Researcher: What makes this site hard to bind? Much of it is the side of two helices, lined with alanine, leucine, phenylalanine and tyrosine, with serine, asparagine and glutamine among them, and a short loop lies at one end. A binder has to cover greasy surface without leaving the polar groups unsatisfied. The target is FlgB, a flagellar basal body rod protein from Alphaproteobacteria, possibly just one domain of it.
Target sequence: MGADRLFGMHGTALQLRSQRLSMLASNIANAATPGYKARDLDFDKAMQRVQGGDSLDAALGDNAGYRVPLQPSMDGNTVELSTEQTLFAENAIGYSTTLSFLEGRVATLTRAIKGE
The binder is a 93-residue minibinder that docks through its first and fourth helices.
Starting binder sequence: MSRREARALAKMVAAVFVGGRPGRPTEEHEEGALRMIDEIERSPGLSEDEVMDRLIEIYHEAFADVPDPHSDEQVRLLLAPVFRVVREKARAQ

Structure prediction before any mutation:
């Protein structure tokens, strides 16, 4: 197992979660914007596509989409603020966890290379 | 962006830094996160890196009581999408 395979999978997760954080932050920032359509990324399906050999761009393109609202609003805005806040927090934890793990792996490899 | 939108985003940022359970941040945490958003909005001529240095200082002041704090690099990476959204919204106004 090479280091690039291990970093590649965690690097992919960071990229997908970063894209998702941007979408969710934009939804929250537009919760009062008439006609705004909330977007999200299906992180699990996108990860499965990349693990199955698809490119990151294909996985993003096929698994990003508009959220179907549970309750239509009068102004056409599909943002459900409590949902966006929950998903943002969950995705941010996943991002932080993956980043902390990857930072630890780099430090371990650096020590091994130096022979200390 | 509107004050209501800014406060909603600030609540989210605070929840992330406290440990990811909604409803756990204090009012001081939420005000600290709002200071971050205000700093982004009030510094349109500064680069992302220059603003981030200021946001990291606010993080250390406002979230000092949180156990197992994020590193400066983690804070920077978590705030990067927030920074870009706030800047895009400010440009549109």
């Amino acid at each position: 197992m090479g280091a690039d395979r291990l970093f590649g999978m965690h690097g992919t997760a960071l990229q997908l979660r970063s894209q998702r954080l941007s979408m969710l932050a934009s939804n929250i920032a537009n919760a009062a914007t008439p006609g705004y359509k909330a977007r999200d990324l299906d992180f699990d399906k996108a990860m499965q596509r990349v693990q199955g050999g698809d490119s990151l761009d294909a996985a993003l393109g096929d698994n990003a989409g508009y959220r179907v609202p549970l309750q239509p609003s009068m102004d056409g805005n599909t943002v459900e603020l409590s949902t966006e806040q929950t998903l943002f927090a969950e995705n941010a934890i996943g991002y932080s966890t993956t980043l902390s793990f990857l930072e630890g792996r780099v430090a371990t490899l650096t020590r091994a290379i130096k022979g200390e | 962006m509107s004050r209501r939108e800014a406060r909603a985003l600030a609540k989210m940022v605070a929840a992330v830094f406290v440990g990811g359970r909604p409803g756990r941040p204090t009012e001081e945490h939420e005000e600290g996160a709002l200071r971050m958003i205000d700093e982004i909005e009030r510094s349109p001529g500064l680069s992302e890196d220059e603003v981030m240095d200021r946001l990291i200082e606010i993080y250390h002041e406002a979230f000092a009581d949180v156990p197992d704090p994020h590193s400066d690099e983690q804070v920077r990476l978590l705030l990067a999408p927030v920074f870009r959204v706030v800047r895009e919204k400010a440009r549109a106004q």

Modeller: Every structure and every effect on binding here is computed, taken from how a structure prediction model scores the interface; none is measured. In the starting model, helix 1 of the binder lies along target residues Ala25, Ile28, Phe88 and Ala89, and helix 4 covers Ala92, Tyr95 and Leu99. The binder's Glu5 and Lys89 hydrogen-bond near the target's loop.

Researcher: Take helix 1 first. Binder Ala8 rests on target Leu81, and Lys11 only grazes Gln85. Quick q: does p.Ala8Leu+p.Lys11Arg make the binder bind the target better?

Modeller: No, it is predicted to bind worse, so the parent sequence stays as it is. The model gives no reliable placement for the variant, so there are no new contacts to read. Leucine's extra bulk beside Leu81 may be a problem, but the two replacements aren't separated.

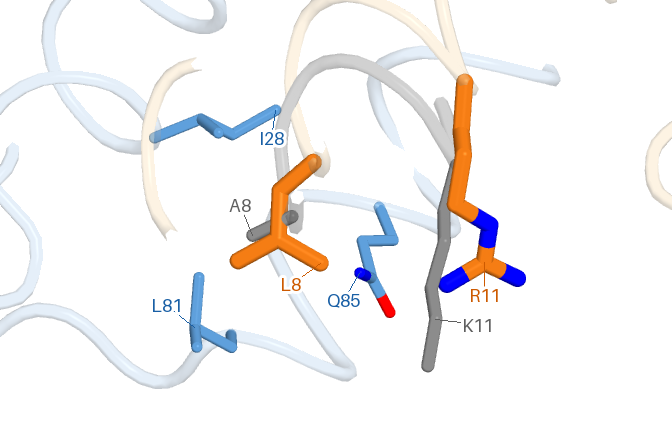
Close-up of p.Ala8Leu+p.Lys11Arg, with old side chains gray, new ones orange, and target Ile28, Leu81 and Gln85 blue. These views use one predicted model apiece and draw its polar contacts as dashes; only those that persist from model to model count as bonds in the text.

Researcher: Now helix 4. Glu73 sits at the edge, just reaching target Glu103, and Ala90 has no steady contact. How is the predicted favourability of binding affected by p.Glu73Leu+p.Ala90Gln?

Modeller: It goes up, and both replacements join the parent sequence. Leu73 now lies against Glu103, while Gln90 still touches nothing steadily. Removing one of two facing negative charges probably helps, though the pair was only tried together.

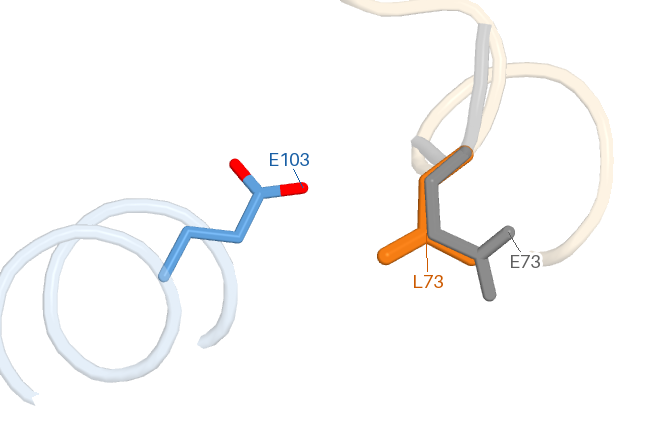
Close-up of p.Glu73Leu beside target Glu103.

Researcher: Next, two binder residues with no steady target contact: Val13 on helix 1 and Ala92 on helix 4. Is the p.Val13Ile+p.Ala92Gln variant predicted to bind the target more strongly?

Modeller: Yes, it appears to bind more strongly, and both replacements are carried forward. Neither new side chain touches the target. The one gain is nearby, where Met12 now contacts Gln85. That hardly explains the result; any benefit from the new residues would have to be indirect.

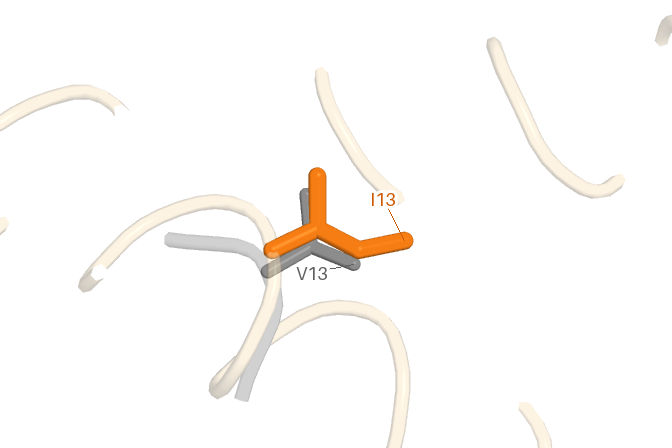
Close-up of p.Val13Ile, with no target residue close enough to be drawn.

Researcher: Met12 faces the target from the middle of helix 1, against Gln85, Phe88 and Ala89. Leu78, on helix 4, sits on Tyr95. Does p.Met12Leu+p.Leu78Ile make the modelled binding better?

Modeller: No, predicted binding gets much worse, and the parent sequence is kept. The variant has no dependable pose. Both replacements keep a greasy side chain and change only its shape, so shape may matter here, but the design can't say at which position.

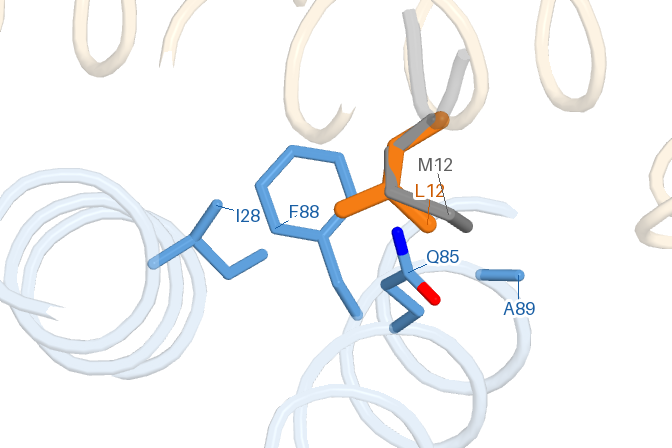
Close-up of p.Met12Leu with target Ile28, Gln85, Phe88 and Ala89.

Researcher: Same parent, with a polar residue at 12 and a larger ring at 77, where Leu77 on helix 4 touches Tyr95 and Leu99. What does p.Met12Gln+p.Leu77Trp do to the predicted favourability of binding?

Modeller: It goes down sharply, so neither is kept. Trp77 holds Tyr95 and Leu99, adds Leu14, and its backbone hydrogen-bonds to Tyr95. Gln12 keeps Gln85 and Phe88 but loses Ala89. A polar side chain against Phe88 is a plausible cost, and the added contacts at 77 don't make up for the drop.

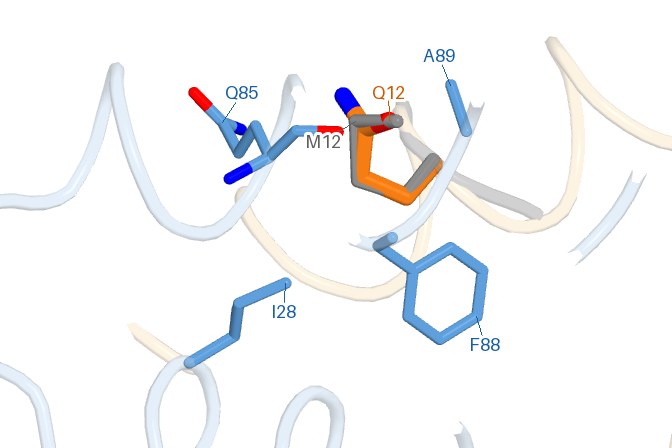
Close-up of p.Met12Gln with target Ile28, Gln85, Phe88 and Ala89.

Researcher: And an aromatic at 12 with a small, partly polar residue at 77? Met12 and Leu77 have the same contacts as before. Is the p.Met12Phe+p.Leu77Thr variant predicted to bind more strongly?

Modeller: No, it appears to bind far more weakly, and the parent sequence stands. No trustworthy pose comes out. Thr77 offers less greasy surface to Tyr95 and Leu99, and Phe12 is bulkier than methionine; either could hurt, and the design doesn't tell them apart.

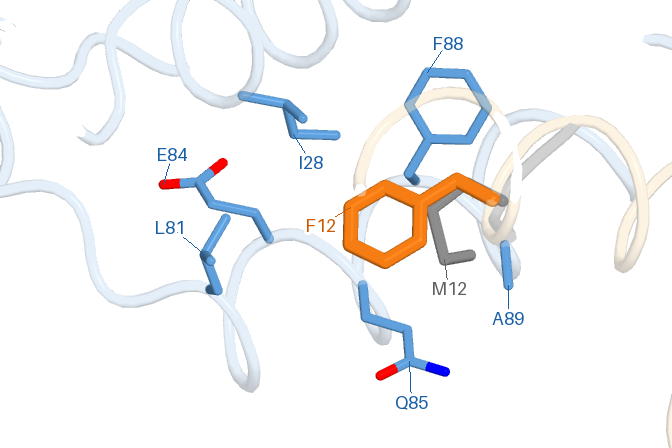
Close-up of p.Met12Phe with target Ile28, Leu81, Glu84, Gln85, Phe88 and Ala89.

Researcher: Glu5, near the start of helix 1, touches Ala29, Asn30 and Ala32, and its side chain hydrogen-bonds to the backbone of Ala31 and Ala32. Met12 is as before. Quick q: does p.Glu5Tyr+p.Met12Gln give better predicted binding?

Modeller: No, it is expected to bind much worse, so the parent sequence is unchanged. The model can't place this variant with confidence. Tyrosine lacks glutamate's charge and may not replace its hydrogen bonds to the loop, but Gln12 also came with a large drop in its earlier pairing.

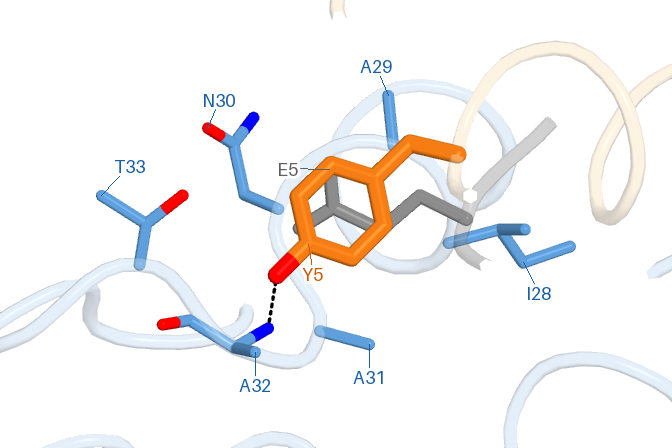
Close-up of p.Glu5Tyr with target Ile28, Ala29, Asn30, Ala31, Ala32 and Thr33.

Researcher: Two more on helix 1. Arg4 only brushes Ala31, Ala32 and Leu81, while Leu9 sits against Ala25 and Ile28. How does p.Arg4Met+p.Leu9Phe affect the computed favourability of binding?

Modeller: It goes down, and both are dropped. On paper the contacts improve: Met4 settles on Ala32, and Phe9 keeps Ala25 and Ile28 while adding Ala29. Across the interface, though, Lys89 loses its packing on Asn30. The larger ring may disturb that neighbourhood.

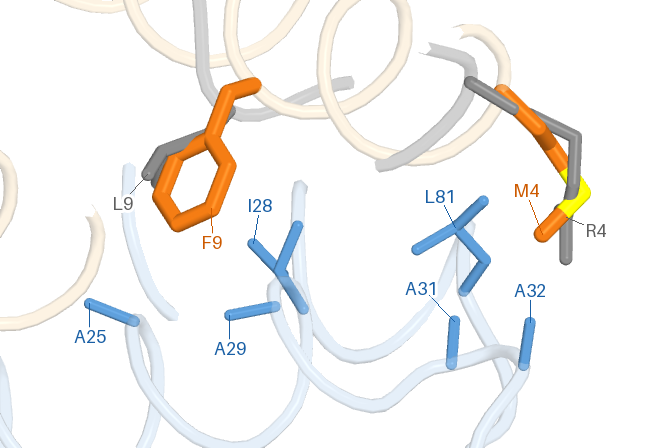
Close-up of p.Leu9Phe+p.Arg4Met with target Ala25, Ile28, Ala29, Ala31, Ala32 and Leu81.

Researcher: Back to position 12, this time alone. Met12 still covers Gln85, Phe88 and Ala89, and alanine would remove most of that side chain. Is the p.Met12Ala variant predicted to bind the target more strongly?

Modeller: Yes, it appears to bind far more strongly, and Ala12 enters the parent sequence. It still touches Gln85 and Phe88. Around it, Val16 gains Ala89, Val82 gains Phe88, and the Gln74 side chain hydrogen-bonds to the backbone of Ser96. The likely reason is size: a smaller residue lets the neighbours come closer. As a single replacement, it earns the credit itself.

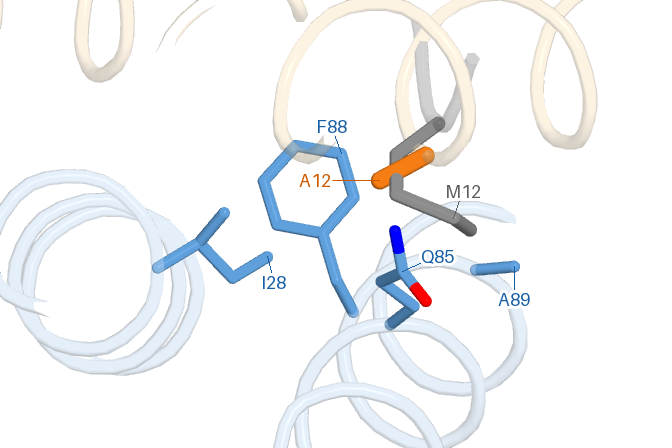
Close-up of p.Met12Ala with target Ile28, Gln85, Phe88 and Ala89.

Researcher: With that parent, Glu5 again, holding Ala29, Asn30 and Ala32 and hydrogen-bonding to the loop backbone. Ser71, in a binder loop, is only marginally near Glu103. Does p.Glu5Pro+p.Ser71Thr make predicted binding better?

Modeller: No, binding is predicted to stay about the same, and the parent sequence is retained. Pro5 touches only Ala29 and has lost the loop hydrogen bonds, Lys89 loses its bond to the Ala29 backbone, and Thr71 is as marginal as Ser71. The contacts suggest a loss, so they don't explain the tie.

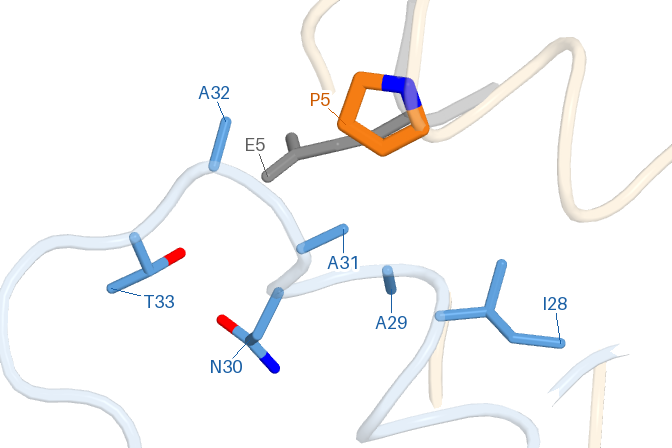
Close-up of p.Glu5Pro with target Ile28, Ala29, Asn30, Ala31, Ala32 and Thr33.

Researcher: Ala8 now contacts Leu81, and its backbone hydrogen-bonds to Gln85. Leu78 lies on Ala92 and Tyr95. What happens to the predicted favourability of binding with p.Ala8Gln+p.Leu78Trp?

Modeller: It goes down, so neither is adopted. Gln8 keeps the old contacts and adds a side-chain hydrogen bond to Gln85. Trp78 adds Ser96 and a hydrogen bond to the Ala92 backbone. Meanwhile Glu5 loses its bond to the Ala31 backbone. Perhaps the two larger side chains strain the fit; the extra contacts alone would suggest the opposite result.

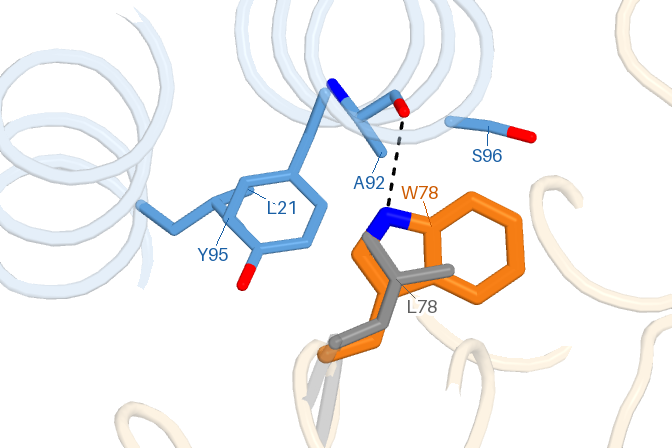
Close-up of p.Leu78Trp with target Leu21, Ala92, Tyr95 and Ser96.

Researcher: Met1, in the loop leading into helix 1, touches Ala29, and Ala12 touches Gln85 and Phe88. Is the p.Met1Arg+p.Ala12Phe variant predicted to bind more strongly?

Modeller: No, it appears to bind far more weakly, and the parent sequence holds. The predicted pose is too uncertain to read. Phenylalanine puts back bulk where alanine had removed it, a likely cause, though the charge added at position 1 could contribute.

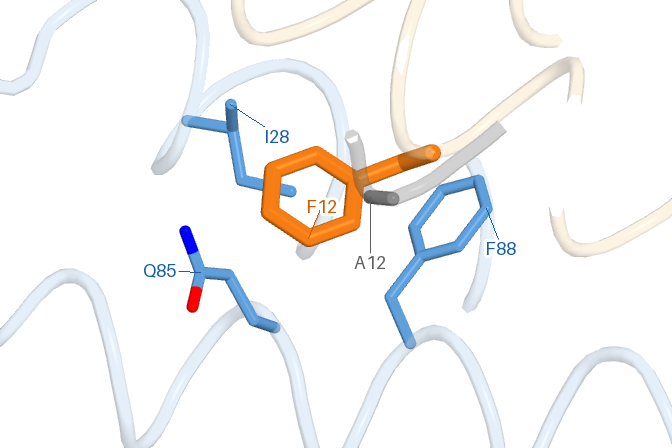
Close-up of p.Ala12Phe with target Ile28, Gln85 and Phe88.

Researcher: On helix 4, Leu77 covers Tyr95 and Leu99. Lys89 hydrogen-bonds to the Ala29 backbone, Asn30 and Thr33. Quick q: does p.Leu77Trp+p.Lys89Ser improve modelled binding?

Modeller: No, it is predicted to bind worse, and the parent sequence remains. Trp77 keeps both contacts and adds a backbone hydrogen bond to Tyr95, but Ser89 has no steady contact at all. Serine is much shorter than lysine, so losing that whole set of bonds is the likelier cost.

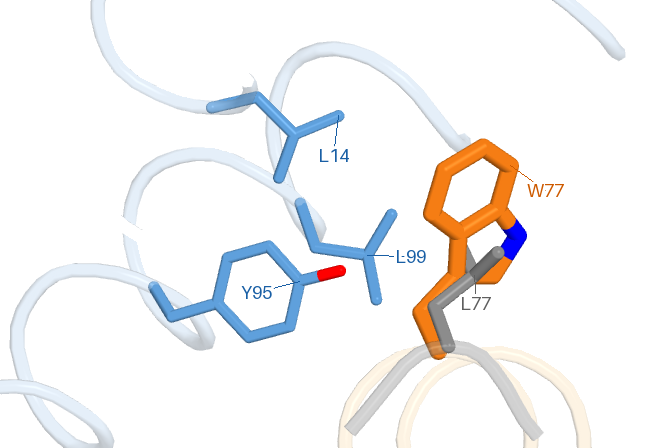
Close-up of p.Leu77Trp with target Leu14, Tyr95 and Leu99.

Researcher: What if the charge at 89 is reversed? Lys89 has those same three hydrogen bonds, and Met1 touches Ala29. How is the predicted favourability of binding affected by p.Met1Leu+p.Lys89Glu?

Modeller: It goes down by a large margin, so both are left out. No firm pose emerges. Swapping a positive side chain for a negative one probably costs the bonds to Ala29, Asn30 and Thr33, but a share from Leu1 can't be excluded.

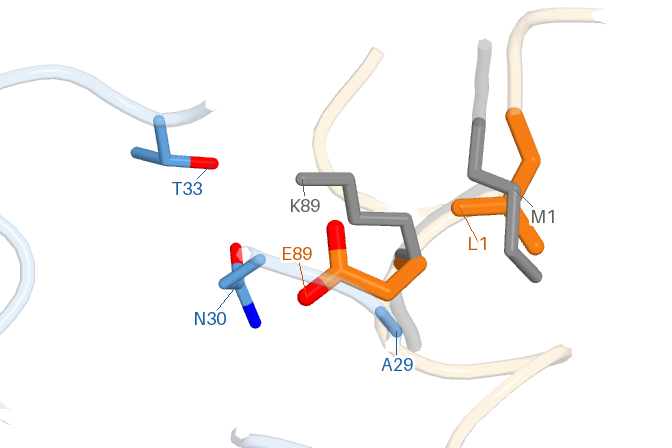
Close-up of p.Lys89Glu+p.Met1Leu, with the variant laid onto the earlier design's pose, near target Ala29, Asn30 and Thr33.

Researcher: Glu5 has its loop contacts and hydrogen bonds, and Leu77 its place on Tyr95 and Leu99. Is the p.Glu5Ile+p.Leu77Lys variant predicted to bind more strongly?

Modeller: No, it appears to bind much more weakly, and the parent sequence is kept. Ile5 touches Ala29 and Ala31 but makes no hydrogen bond. Lys77 still reaches Tyr95 and Leu99. Lys89 gains packing on Ala29, while Met1 loses Ala29, Leu9 loses Ala25 and Val85 loses Ser22. A charge placed on a greasy patch is a reasonable suspect, not a proven one.

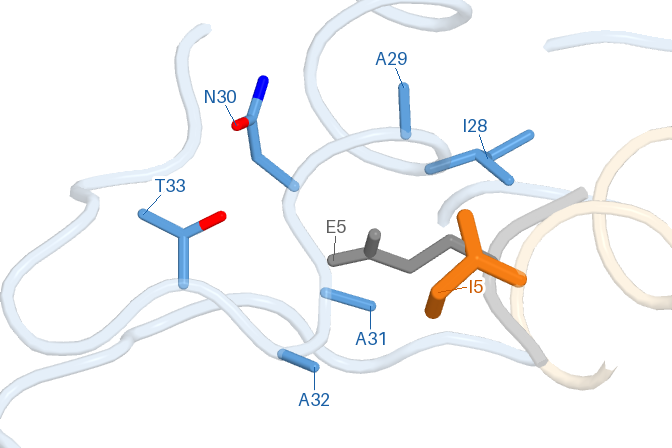
Close-up of p.Glu5Ile with target Ile28, Ala29, Asn30, Ala31, Ala32 and Thr33.

Researcher: Val82, on helix 4, touches Phe88. A single replacement there: does p.Val82Phe make predicted binding better?

Modeller: No, binding is predicted to be far worse, and valine stays. Phe82 holds Phe88 and adds Ala25, yet Ala12 loses Gln85, Val16 loses Ala89, and Gln74 loses its bond to the Ser96 backbone. The larger ring probably pushes its neighbours out of place.

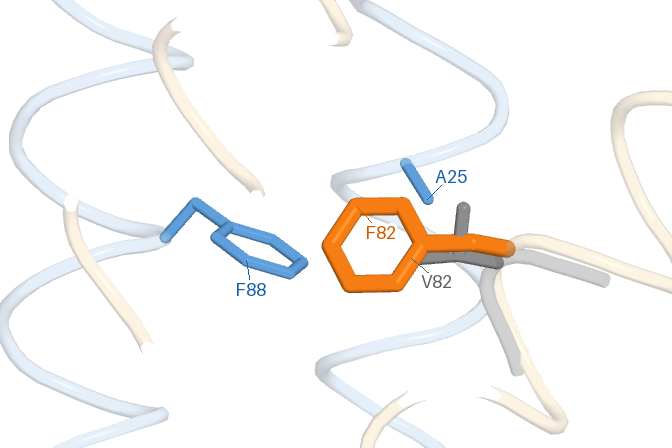
Close-up of p.Val82Phe with target Ala25 and Phe88.

Researcher: Met1 sits on Ala29, and Leu9 on Ala25 and Ile28. What does p.Met1Phe+p.Leu9Phe do to the predicted favourability of binding?

Modeller: It goes down a lot, so the parent sequence is unchanged. Both rings keep the old contacts, but Glu5 loses Asn30, Val82 loses Phe88 and Val85 loses Ser22. Added bulk again looks like the cause, from one ring or both.

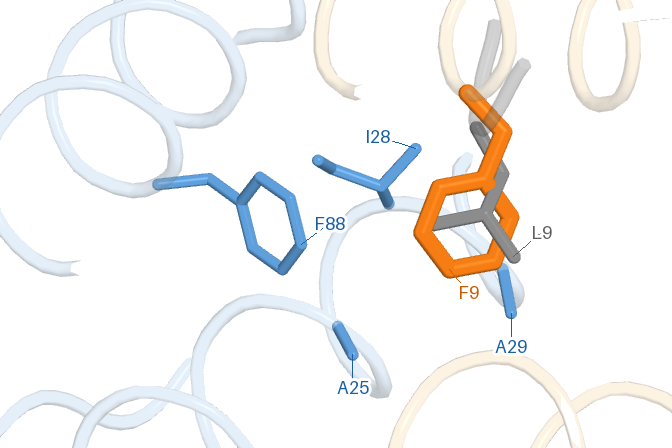
Close-up of p.Leu9Phe with target Ala25, Ile28, Ala29 and Phe88.

Researcher: Ala8 touches Leu81 and bonds through its backbone to Gln85; Ala12 touches Gln85 and Phe88. Is the p.Ala8Met+p.Ala12Val variant predicted to bind more strongly?

Modeller: No, it appears to bind far more weakly, and neither is kept. Both residues keep their own contacts, while Glu5 loses Ala32 and Val82 loses Phe88. Extra size at one or both positions may hold the helices slightly off the target.

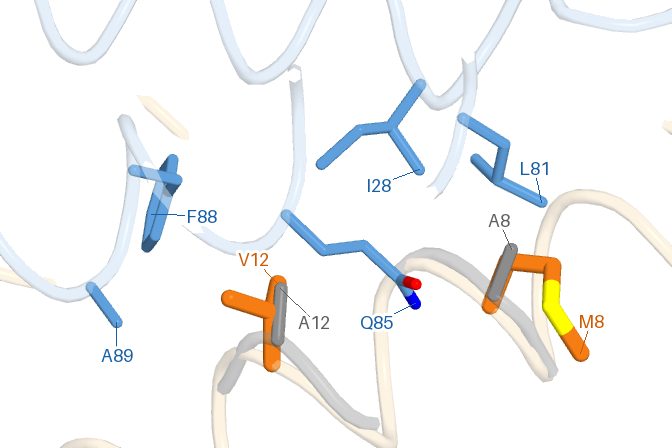
Close-up of p.Ala12Val+p.Ala8Met with target Ile28, Leu81, Gln85, Phe88 and Ala89.

Researcher: So which sequence is best overall?

Modeller: The parent sequence as it now stands: the start plus p.Val13Ile+p.Glu73Leu+p.Ala90Gln+p.Ala92Gln and p.Met12Ala. It is predicted to bind far better than the start, with a confidently modelled interface.
Final sequence: MSRREARALAKAIAAVFVGGRPGRPTEEHEEGALRMIDEIERSPGLSEDEVMDRLIEIYHEAFADVPDPHSDLQVRLLLAPVFRVVREKQRQQ

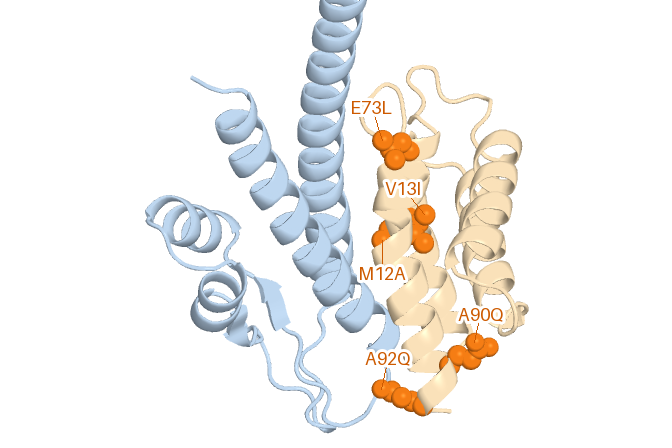
The whole final complex, target pale blue and binder pale orange, with side chains that differ from the start as orange spheres.

Researcher: What does this target want from a binder?

Modeller: The predictions favor a close fit over large side chains. Position 12, facing Gln85 and Phe88, wants alanine: methionine is clearly poorer, and designs with leucine, glutamine, phenylalanine or valine there all fall far behind, though each carried a second replacement. Position 82 wants valine, since phenylalanine alone is costly. Alanine at 8 and leucine at 9 also look preferable to anything larger, with less certainty because their replacements came in pairs.

On helix 4, the predictions favor keeping leucine at 77 and 78 against Ala92, Tyr95 and Leu99. Every design that changes either one loses, but always with a partner. Lys89 is worth keeping for its bonds to Ala29, Asn30 and Thr33; both designs without it do worse. Leucine at 73, near Glu103, is favored over glutamate, with the credit shared.

Glu5 is less clear: proline came out level, while tyrosine and isoleucine appeared only in losing pairs. The main thing to avoid is judging a replacement by its own new contacts. Several larger side chains gain contacts here while their neighbours lose them, and predicted binding falls.